A glutamate on a loop of the target, a bacterial ferredoxin, sat at the center of the site, ringed by side chains from the starting antibody Fv. All structures and changes in binding described here were predicted by computer, and none was measured in the lab.

Target sequence: MQEQLVKISEKMFECQRVCNECFDACLKEDNVQMMAECIRLDRECADICAFASTAITRESALSTDLISLCATICQACGKECEKHEHDHCQRCAKVCLECAELCRNYA

Starting design: VH: QVQLVQSGAEVKKPGASVKVSCKAFGYTFEKHNIHWVRQAPGQGLEWVGWISGLRGGANYAQKFQGRVTMTRDTSISTAYMELSRLRSDDTAVYYCARAYIDSSLKRFLDYWGQGTMVTVSS VL: DIQMTQSPSSVSASVGDRVTIACRASQSISSHLNWYQQRPGKAPQLLIYAASKLQSGVPSRFSGSGSGTDFTLTINSLQPEDFATYYCQQSYDPALTFGGGTKLEIK

Predicted complex (target, then binder):
């Protein structure tokens, strides 16, 4: 598998991990209604990144389309999470925005 | 011992820009965000925005969108706030403050710089 | 934005008195409320966070209470160094807001 695709797939795996961690941590906050959009995007981003990571590893014919989709959702999730000072939100924002940048540079 | 040391007072004309620095001591700079809060003479406190120590991304109060830029340089543990197109009502003391988030996820500004007076006069 | 209303705007008191300062939020902020003291010519200093928790080094004569929309700072047995302006501040919303301040003056 191409070195660039290996890096992207590894970043997607990291991204699904931090998005799931952020999802869970946000649900434990007592200001959860302020976190609602962050929670929604975390779920969506985690699911898409997990699927895309495995599809790329299998060398799916859809890999380019999935990388483009991940760039979109990771950008949206990262921008929403960066609004919130909590450490889990800032970690998620960092990884998501890095993932979005890697995905954009591929396509 | 945590300390925030700000740059000295500035006198500016309307339309100019000002850049205030805030150097941090006594903690790992990247682990905490820096907030900026201003206080016009005889007035209360007004939040300007914050910058991530870790990522360098910034979030601004809507009133300042388009006129304020916050940056940081982790190699010298310093945060910056630049305010452009200055008006006379921007005359204020500008404070930087360190954000802390406790184990219950409560946020507060636990250490403040000494403040930087910015005077905008014609 | 969440509006914070302090009352009174000023209060005169003597050394040894008990003083109570009120802060009201325009919506519920749970316990995401902080109190700051600002002595004349000085930067603000944190007194109380999370509505009722004393910052390290703050004398026990300071106490905070409240949850939701109504909060109180109480100073028991005023000392000469307590004559200052006090600000409440909410951290429920990513956009922080402060109350208008309460100036505590010597009678």
């Amino acid at each position: 598998m191409q070195e660039q695709l290996v890096k992207i797939s590894e970043k997607m795996f990291e991204c699904q991990r931090v998005c799931n961690e952020c999802f869970d941590a946000c649900l434990k906050e007592d200001n959860v209604q302020m976190m609602a959009e962050c929670i929604r995007l975390d779920r969506e981003c985690a699911d898409i990144c997990a699927f895309a990571s495995t599809a790329i590893t299998r060398e799916s014919a859809l890999s380019t389309d999935l990388i483009s989709l991940c760039a979109t959702i990771c950008q949206a999730c990262g921008k929403e999470c960066e609004k919130h000072e909590h450490d889990h939100c800032q970690r998620c924002a960092k990884v998501c925005l890095e993932c979005a940048e890697l995905c954009r540079n591929y396509a | 011992q945590v300390q925030l040391v700000q740059s000295g007072a500035e006198v500016k004309k309307p339309g100019a820009s000002v850049k205030v620095s805030c150097k941090a001591f006594g903690y790992t700079f990247e682990k905490h965000n820096i907030h900026w809060v201003r206080q016009a003479p005889g007035q209360g406190l007004e939040w300007v925005g914050w910058i991530s120590g870790l990522r360098g991304g910034a979030n601004y109060a809507q009133k300042f969108q388009g006129r304020v830029t916050m940056t940081r340089d982790t190699s010298i543990s310093t945060a910056y706030m630049e305010l452009s197109r200055l008006r006379s009502d921007d005359t204020a003391v500008y404070y930087c403050a360190r954000a802390y988030i406790d184990s219950s996820l409560k946020r507060f500004l636990d250490y403040w710089g000494q403040g930087t007076m910015v005077t905008v006069s014609s | 934005d969440i509006q914070m209303t302090q009352s009174p705007s000023s209060v005169s008191a003597s050394v040894g008195d008990r003083v109570t300062i009120a802060c009201r939020a325009s919506q519920s902020i749970s316990s995401h409320l902080n109190w700051y003291q600002q002595r004349p010519g000085k930067a603000p200093q944190l007194l109380i966070y999370a509505a009722s928790k004393l910052q390290s080094g703050v004398p026990s004569r300071f106490s905070g209470s409240g949850s939701g929309t109504d909060f109180t700072l109480t100073i028991n047995s005023l000392q000469p160094e307590d004559f200052a302006t006090y600000y409440c501040q909410q951290s429920y919303d990513p956009a922080l807001t402060f109350g208008g301040g309460t100036k505590l003056e010597i009678k």

Numbering is sequential along each chain. Antibody residues are marked VH or VL, and unmarked residues, such as that glutamate, Glu85, belong to the target. Each trial was made on and compared with the best design so far, called the working design.

Trial 1, VL Leu96Tyr in CDR-L3, gave a predicted loss and was dropped. The leucine had no consistent contact with the target, and the tyrosine could not be placed reliably, so the contacts did not explain the result.

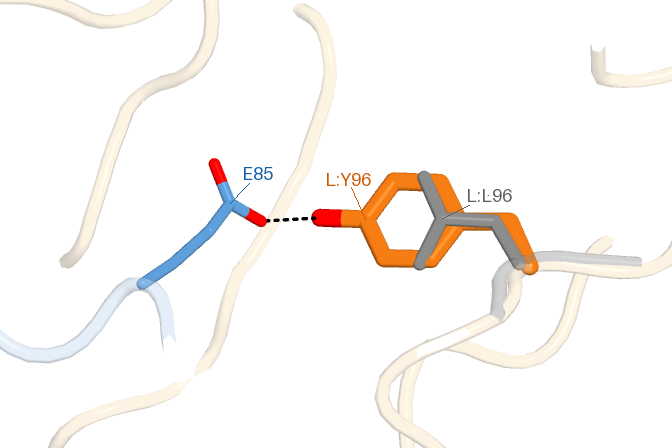
VL Leu96Tyr near Glu85, with the old side chain in gray, the new one in orange and the target in blue. Dashes in these pictures mark polar contacts in a single prediction; some don't hold up in repeat predictions, and the text doesn't count them.

Trial 2, VL Pro94Glu in the same loop, gave a large predicted gain and became the working design. Proline had only grazed Met34, Lys83 and His84, whereas glutamate lay against Met34 and hydrogen-bonded to His84. A longer side chain able to accept the histidine's hydrogen bond probably outweighed the VH contacts lost at Gln90 and His86.

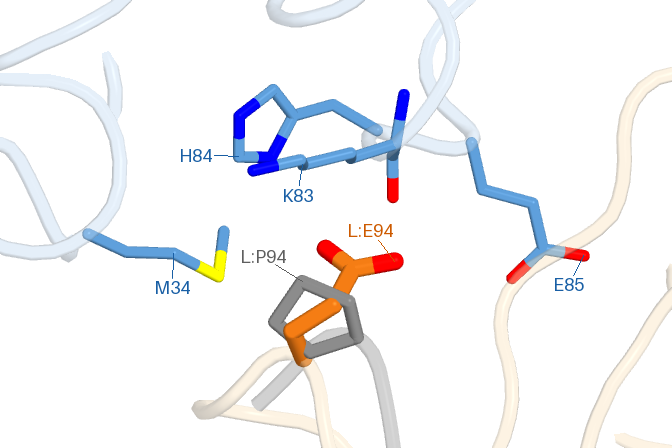
VL Pro94Glu with target Met34, Lys83, His84 and Glu85.

In trial 3, VH Arg55Thr in CDR-H2 was computed to be favorable and was carried forward. Arginine had formed a salt bridge with Glu82 and leaned on Lys94. Threonine still touched both and hydrogen-bonded to Glu82 and Gln90, while the VH contacts lost from Trp50 and Leu105 in trial 2 returned. A compact hydroxyl side chain seemed to fit this helical surface better than a long, charged one.

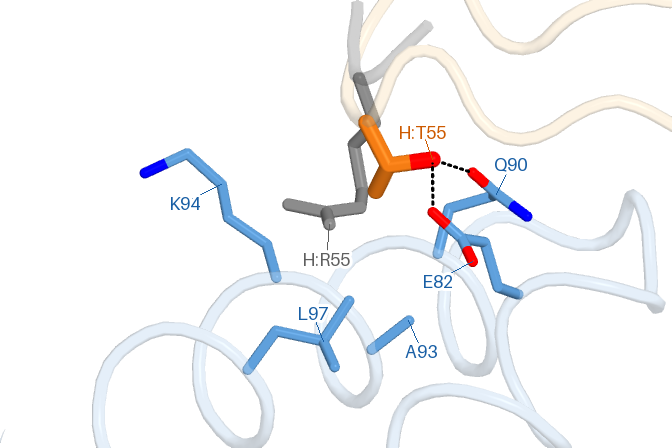
VH Arg55Thr with target Glu82, Gln90 and Lys94.

Trial 4, VL Ser30Ile in CDR-L1, left predicted binding about the same and was not kept. A hydrogen bond to the target's Asp30 gave way to packing against that residue, apparently an even trade.

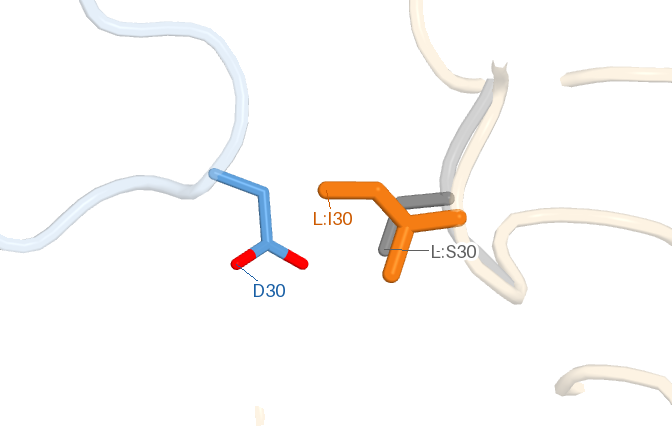
VL Ser30Ile beside target Asp30.

In trial 5, VL Tyr92Phe in CDR-L3 was computed to be neutral, and the tyrosine stayed. Phenylalanine lost the hydrogen bond to the Asp30 backbone, but retained the packing against Asp30 and Asn31 and its own backbone bond to Asn31. The hydroxyl therefore appeared dispensable.

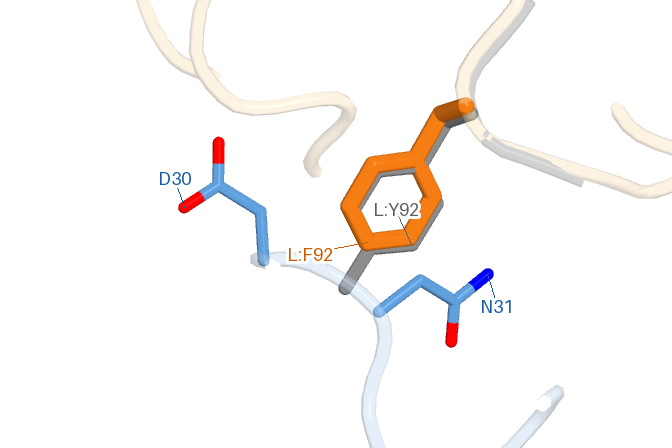
VL Tyr92Phe with target Asp30 and Asn31.

With VH Ser52Asp in CDR-H2, the design in trial 6 was predicted to bind more weakly and was set aside. Serine had hydrogen-bonded to Gln90, while aspartate merely rested against it, and neighboring loop residues lost packing. The larger, charged group may have unsettled a spot suited to a small hydroxyl.

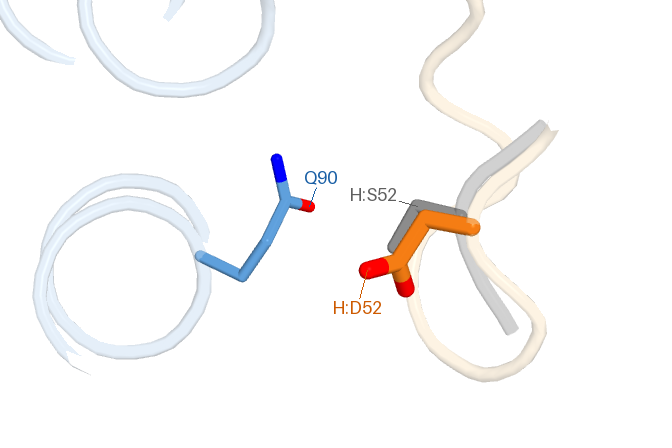
VH Ser52Asp beside target Gln90.

Trial 7 combined VL Glu94Pro with VL Leu96Phe for a predicted loss, and neither was kept. Restoring proline removed the contacts with Met34 and His84, and phenylalanine only brushed Glu85, adding little over leucine. The missing His84 bond was a plausible cause, though this trial could not separate the two changes.

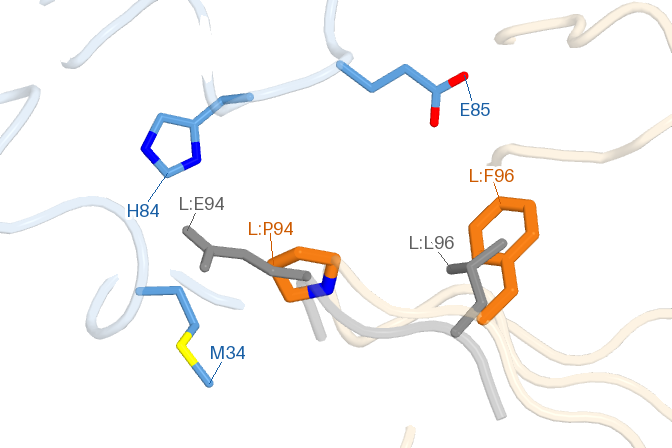
VL Glu94Pro and VL Leu96Phe with target Met34, His84 and Glu85.

In trial 8, VH Leu54Asn in CDR-H2 was computed to be unfavorable and was discarded. Leucine had lain against Gln90 and Lys94. Asparagine kept the Lys94 contact but exchanged packing at Gln90 for a bond to its backbone, and VH Asn33 lost its bond to the Glu85 backbone. Glutamine and lysine have nonpolar stems, which a hydrophobic side chain probably covered better.

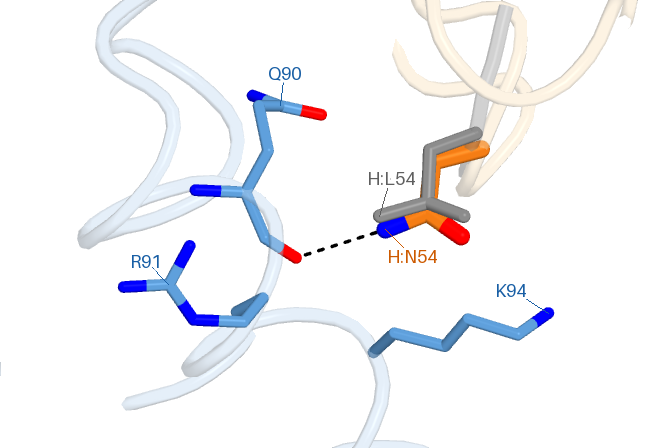
VH Leu54Asn with target Gln90, Arg91 and Lys94.

Trial 9, VH Leu54Phe, made no clear difference to predicted binding, so leucine remained. The ring covered Gln90 and Lys94 as leucine had, although some contacts elsewhere lapsed. The position seemed to tolerate a different nonpolar shape.

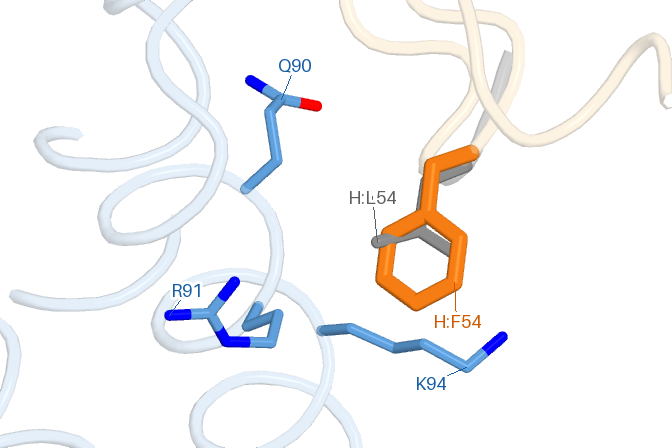
VH Leu54Phe with target Gln90, Arg91 and Lys94.

Trial 10 paired VL His32Ser in CDR-L1 with VL Tyr92Val, producing a large predicted loss, and both were dropped. Serine preserved a hydrogen bond to Asp30 but lacked the histidine's packing. Valine touched only Asn31 and made none of the tyrosine's hydrogen bonds. A new salt bridge from VH Lys106 to Asp30 did not compensate. Removing both rings likely left this target loop poorly supported, though the share of each was unknown.

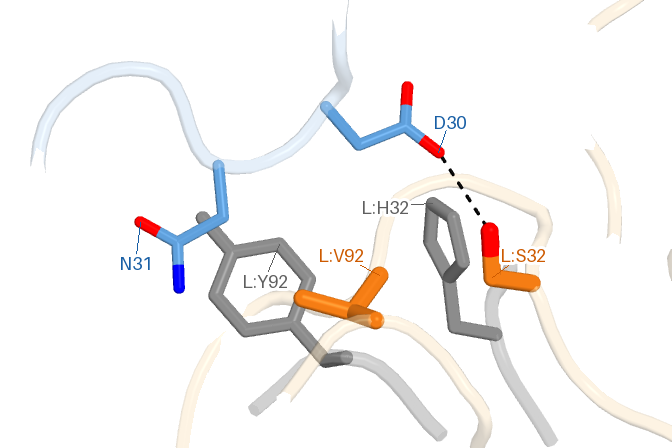
VL His32Ser and VL Tyr92Val with target Asp30 and Asn31.

Trial 11, VH Asn33His in CDR-H1, was predicted to weaken binding and was not adopted. Asparagine had hydrogen-bonded to both the backbone and the side chain of Glu85. Histidine packed against Glu85 and Gln90 but held only the backbone bond, suggesting that the small amide was better placed to engage the carboxylate.

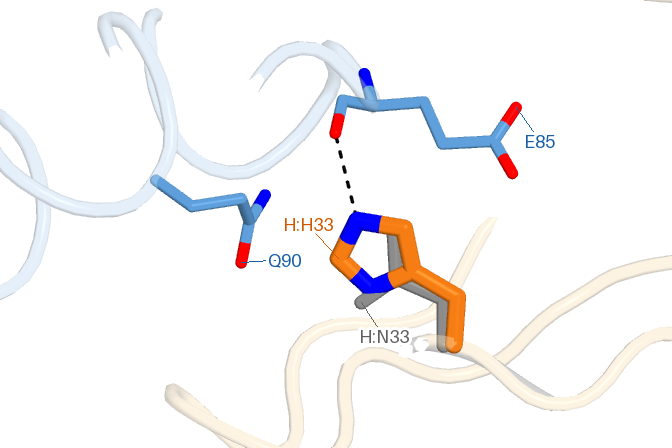
VH Asn33His with target Glu85 and Gln90.

In trial 12, VH Leu54Met was computed to be neutral, and the working design stood. Methionine matched leucine's contacts with Gln90 and Lys94 and also reached Arg91, while VH Trp50 lost touch with Gln90. Nonpolar coverage again seemed sufficient, with no benefit from extra reach.

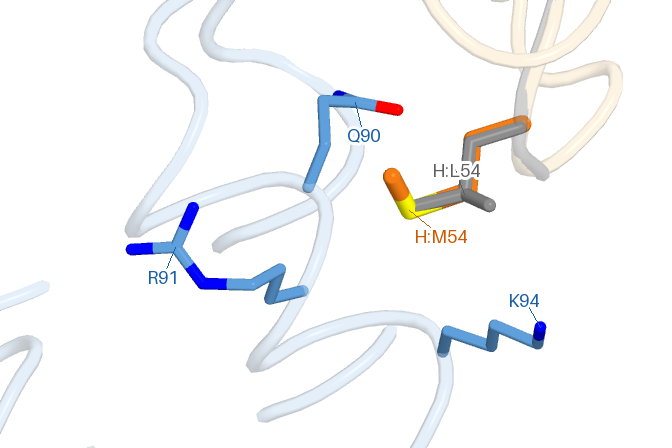
VH Leu54Met with target Gln90, Arg91 and Lys94.

Trial 13, VH Trp50Leu in CDR-H2, brought a predicted loss and was rejected. Tryptophan had spanned Lys83, His84, Glu85 and Gln90, whereas leucine scarcely reached Glu85. It was probably too small to replace the broad face of the indole.

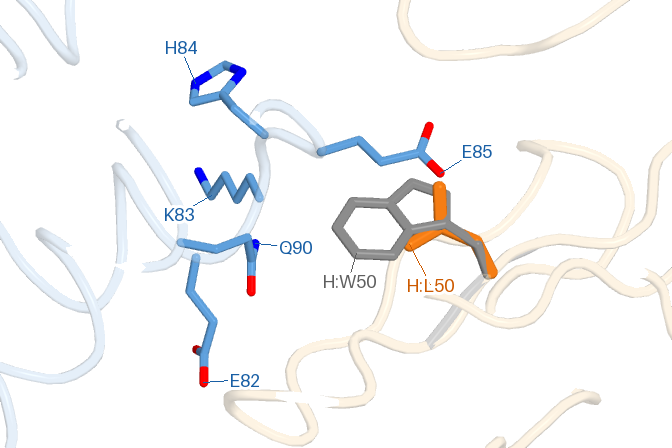
VH Trp50Leu with target Glu82, Lys83, His84, Glu85 and Gln90.

Trial 14 made VL Glu94Pro alone, which was computed to be unfavorable, so glutamate stayed. Proline still touched Met34 but could not hydrogen-bond to His84, and VH contacts around Lys83 shifted. Together with trial 2, this pointed to the His84 bond as the glutamate's likely advantage.

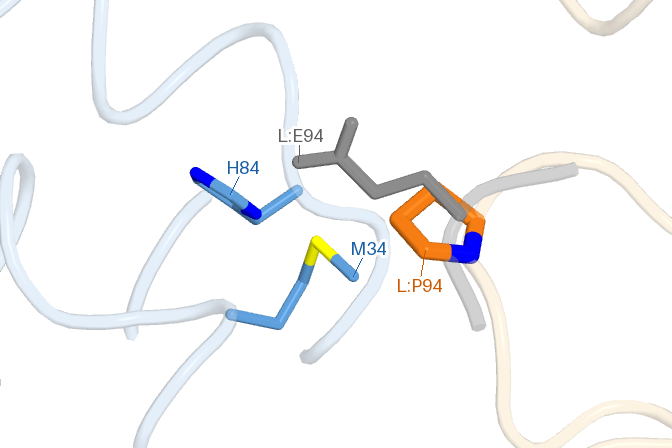
VL Glu94Pro with target Met34 and His84.

Trial 15, VH Gly57Ser in CDR-H2, left predicted binding essentially unchanged and was not kept. Serine settled against Glu82, which glycine had hardly reached, but VH Thr55 lost its packing there. One contact may simply have replaced another.

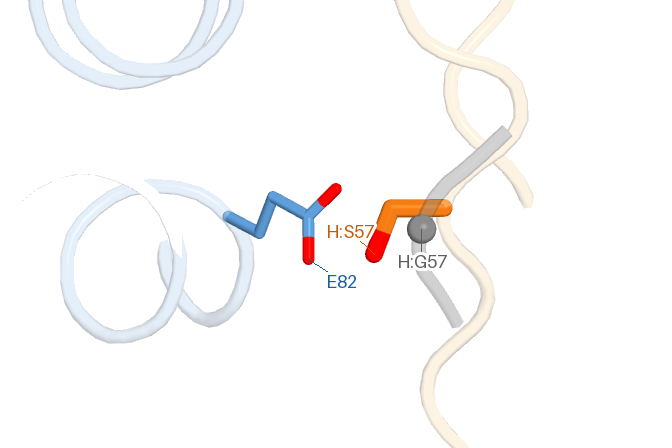
VH Gly57Ser beside target Glu82.

With VL Tyr92Phe and VL Leu96Tyr together, the design in trial 16 was predicted to bind more tightly and became the working design. Phenylalanine maintained the packing against Asp30 and Asn31. The new tyrosine lay against Glu85 and hydrogen-bonded to it, where leucine had made no lasting contact.

Because VL Tyr92Phe alone had been neutral in trial 5, the added Glu85 contact was the likely source of the gain. Yet VL Leu96Tyr alone had given a predicted loss in the starting design. Its value apparently depended on the phenylalanine, the changes kept earlier, or both.

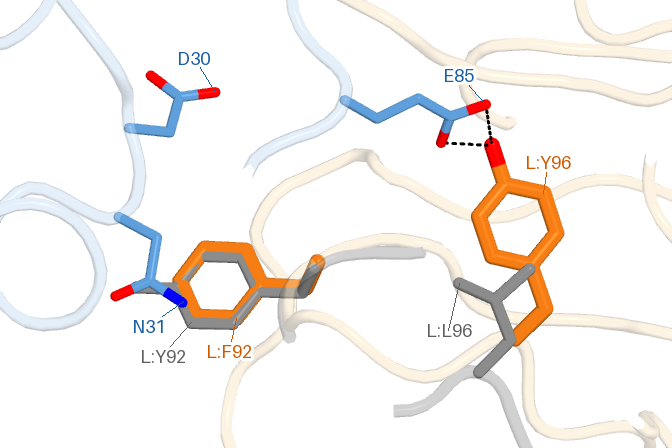
VL Tyr92Phe and VL Leu96Tyr with target Asp30, Asn31 and Glu85.

In trial 17, VL Ser30Glu was computed to be neutral, and serine was retained. Glutamate replaced the hydrogen bond to Asp30 with packing and brought two negative charges close together. The packing may have offset the repulsion, or water may have screened it.

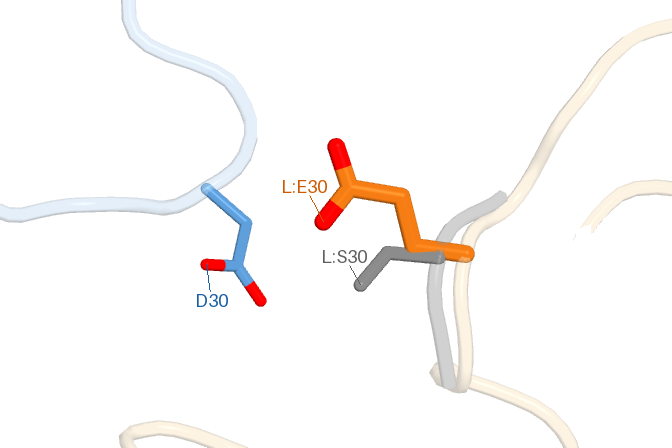
VL Ser30Glu beside target Asp30.

Trial 18, VL Phe92Asn, resulted in a predicted loss and was dropped. The backbone bond to Asn31 survived, but the packing against Asp30 and Asn31 disappeared, as did that of VL Tyr96 against Glu85. Since tyrosine and phenylalanine had performed alike here, the aromatic ring was probably what mattered.

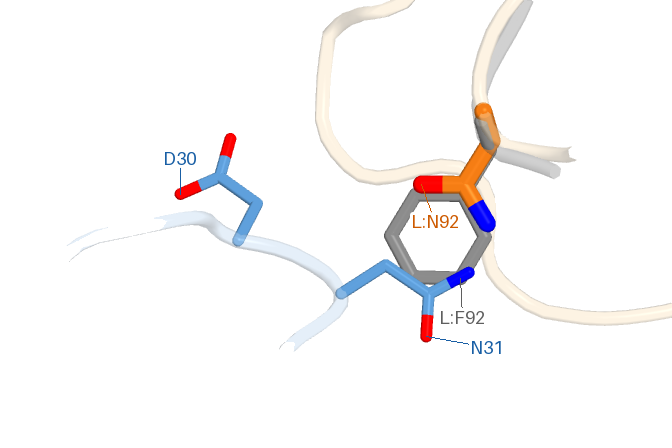
VL Phe92Asn with target Asp30 and Asn31.

The best design overall came from trial 16 and showed a large predicted gain over the start, with a confidently modelled interface. It carried VH Arg55Thr, VL Tyr92Phe, VL Pro94Glu and VL Leu96Tyr.

Final design: VH: QVQLVQSGAEVKKPGASVKVSCKAFGYTFEKHNIHWVRQAPGQGLEWVGWISGLTGGANYAQKFQGRVTMTRDTSISTAYMELSRLRSDDTAVYYCARAYIDSSLKRFLDYWGQGTMVTVSS VL: DIQMTQSPSSVSASVGDRVTIACRASQSISSHLNWYQQRPGKAPQLLIYAASKLQSGVPSRFSGSGSGTDFTLTINSLQPEDFATYYCQQSFDEAYTFGGGTKLEIK

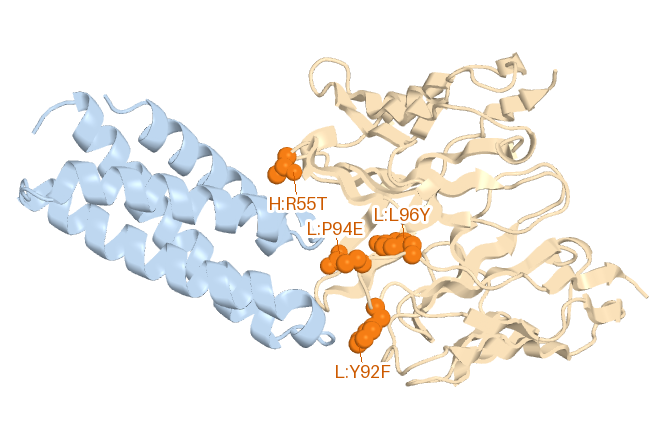
The final complex, with the target in pale blue, the binder in pale orange and the side chains that differ from the start as orange spheres.

Against this target, the predictions favored surrounding Glu85 with hydrogen-bond donors and a positive charge: VH Asn33, VH His35, VH Arg107 and, in the final setting, VL Tyr96. Along the same target loop, they favored a broad aromatic at VH 50 and a glutamate at VL 94 to reach His84. VH Ile101 and VH Leu105 covered His86, although these two, like VH His35 and VH Arg107, were never varied.

On the helical surface around Gln90 and Lys94, the predictions favored small hydroxyl side chains at VH 52 and VH 55, with a hydrophobic one at VH 54. At Asp30 and Asn31, they favored an aromatic ring at VL 92, while VL 30 was tolerant. The changes they argued against were proline at VL 94, arginine at VH 55, aspartate at VH 52, histidine at VH 33, leucine at VH 50, asparagine at VH 54 or VL 92, and especially shrinking VL 32 and VL 92 together.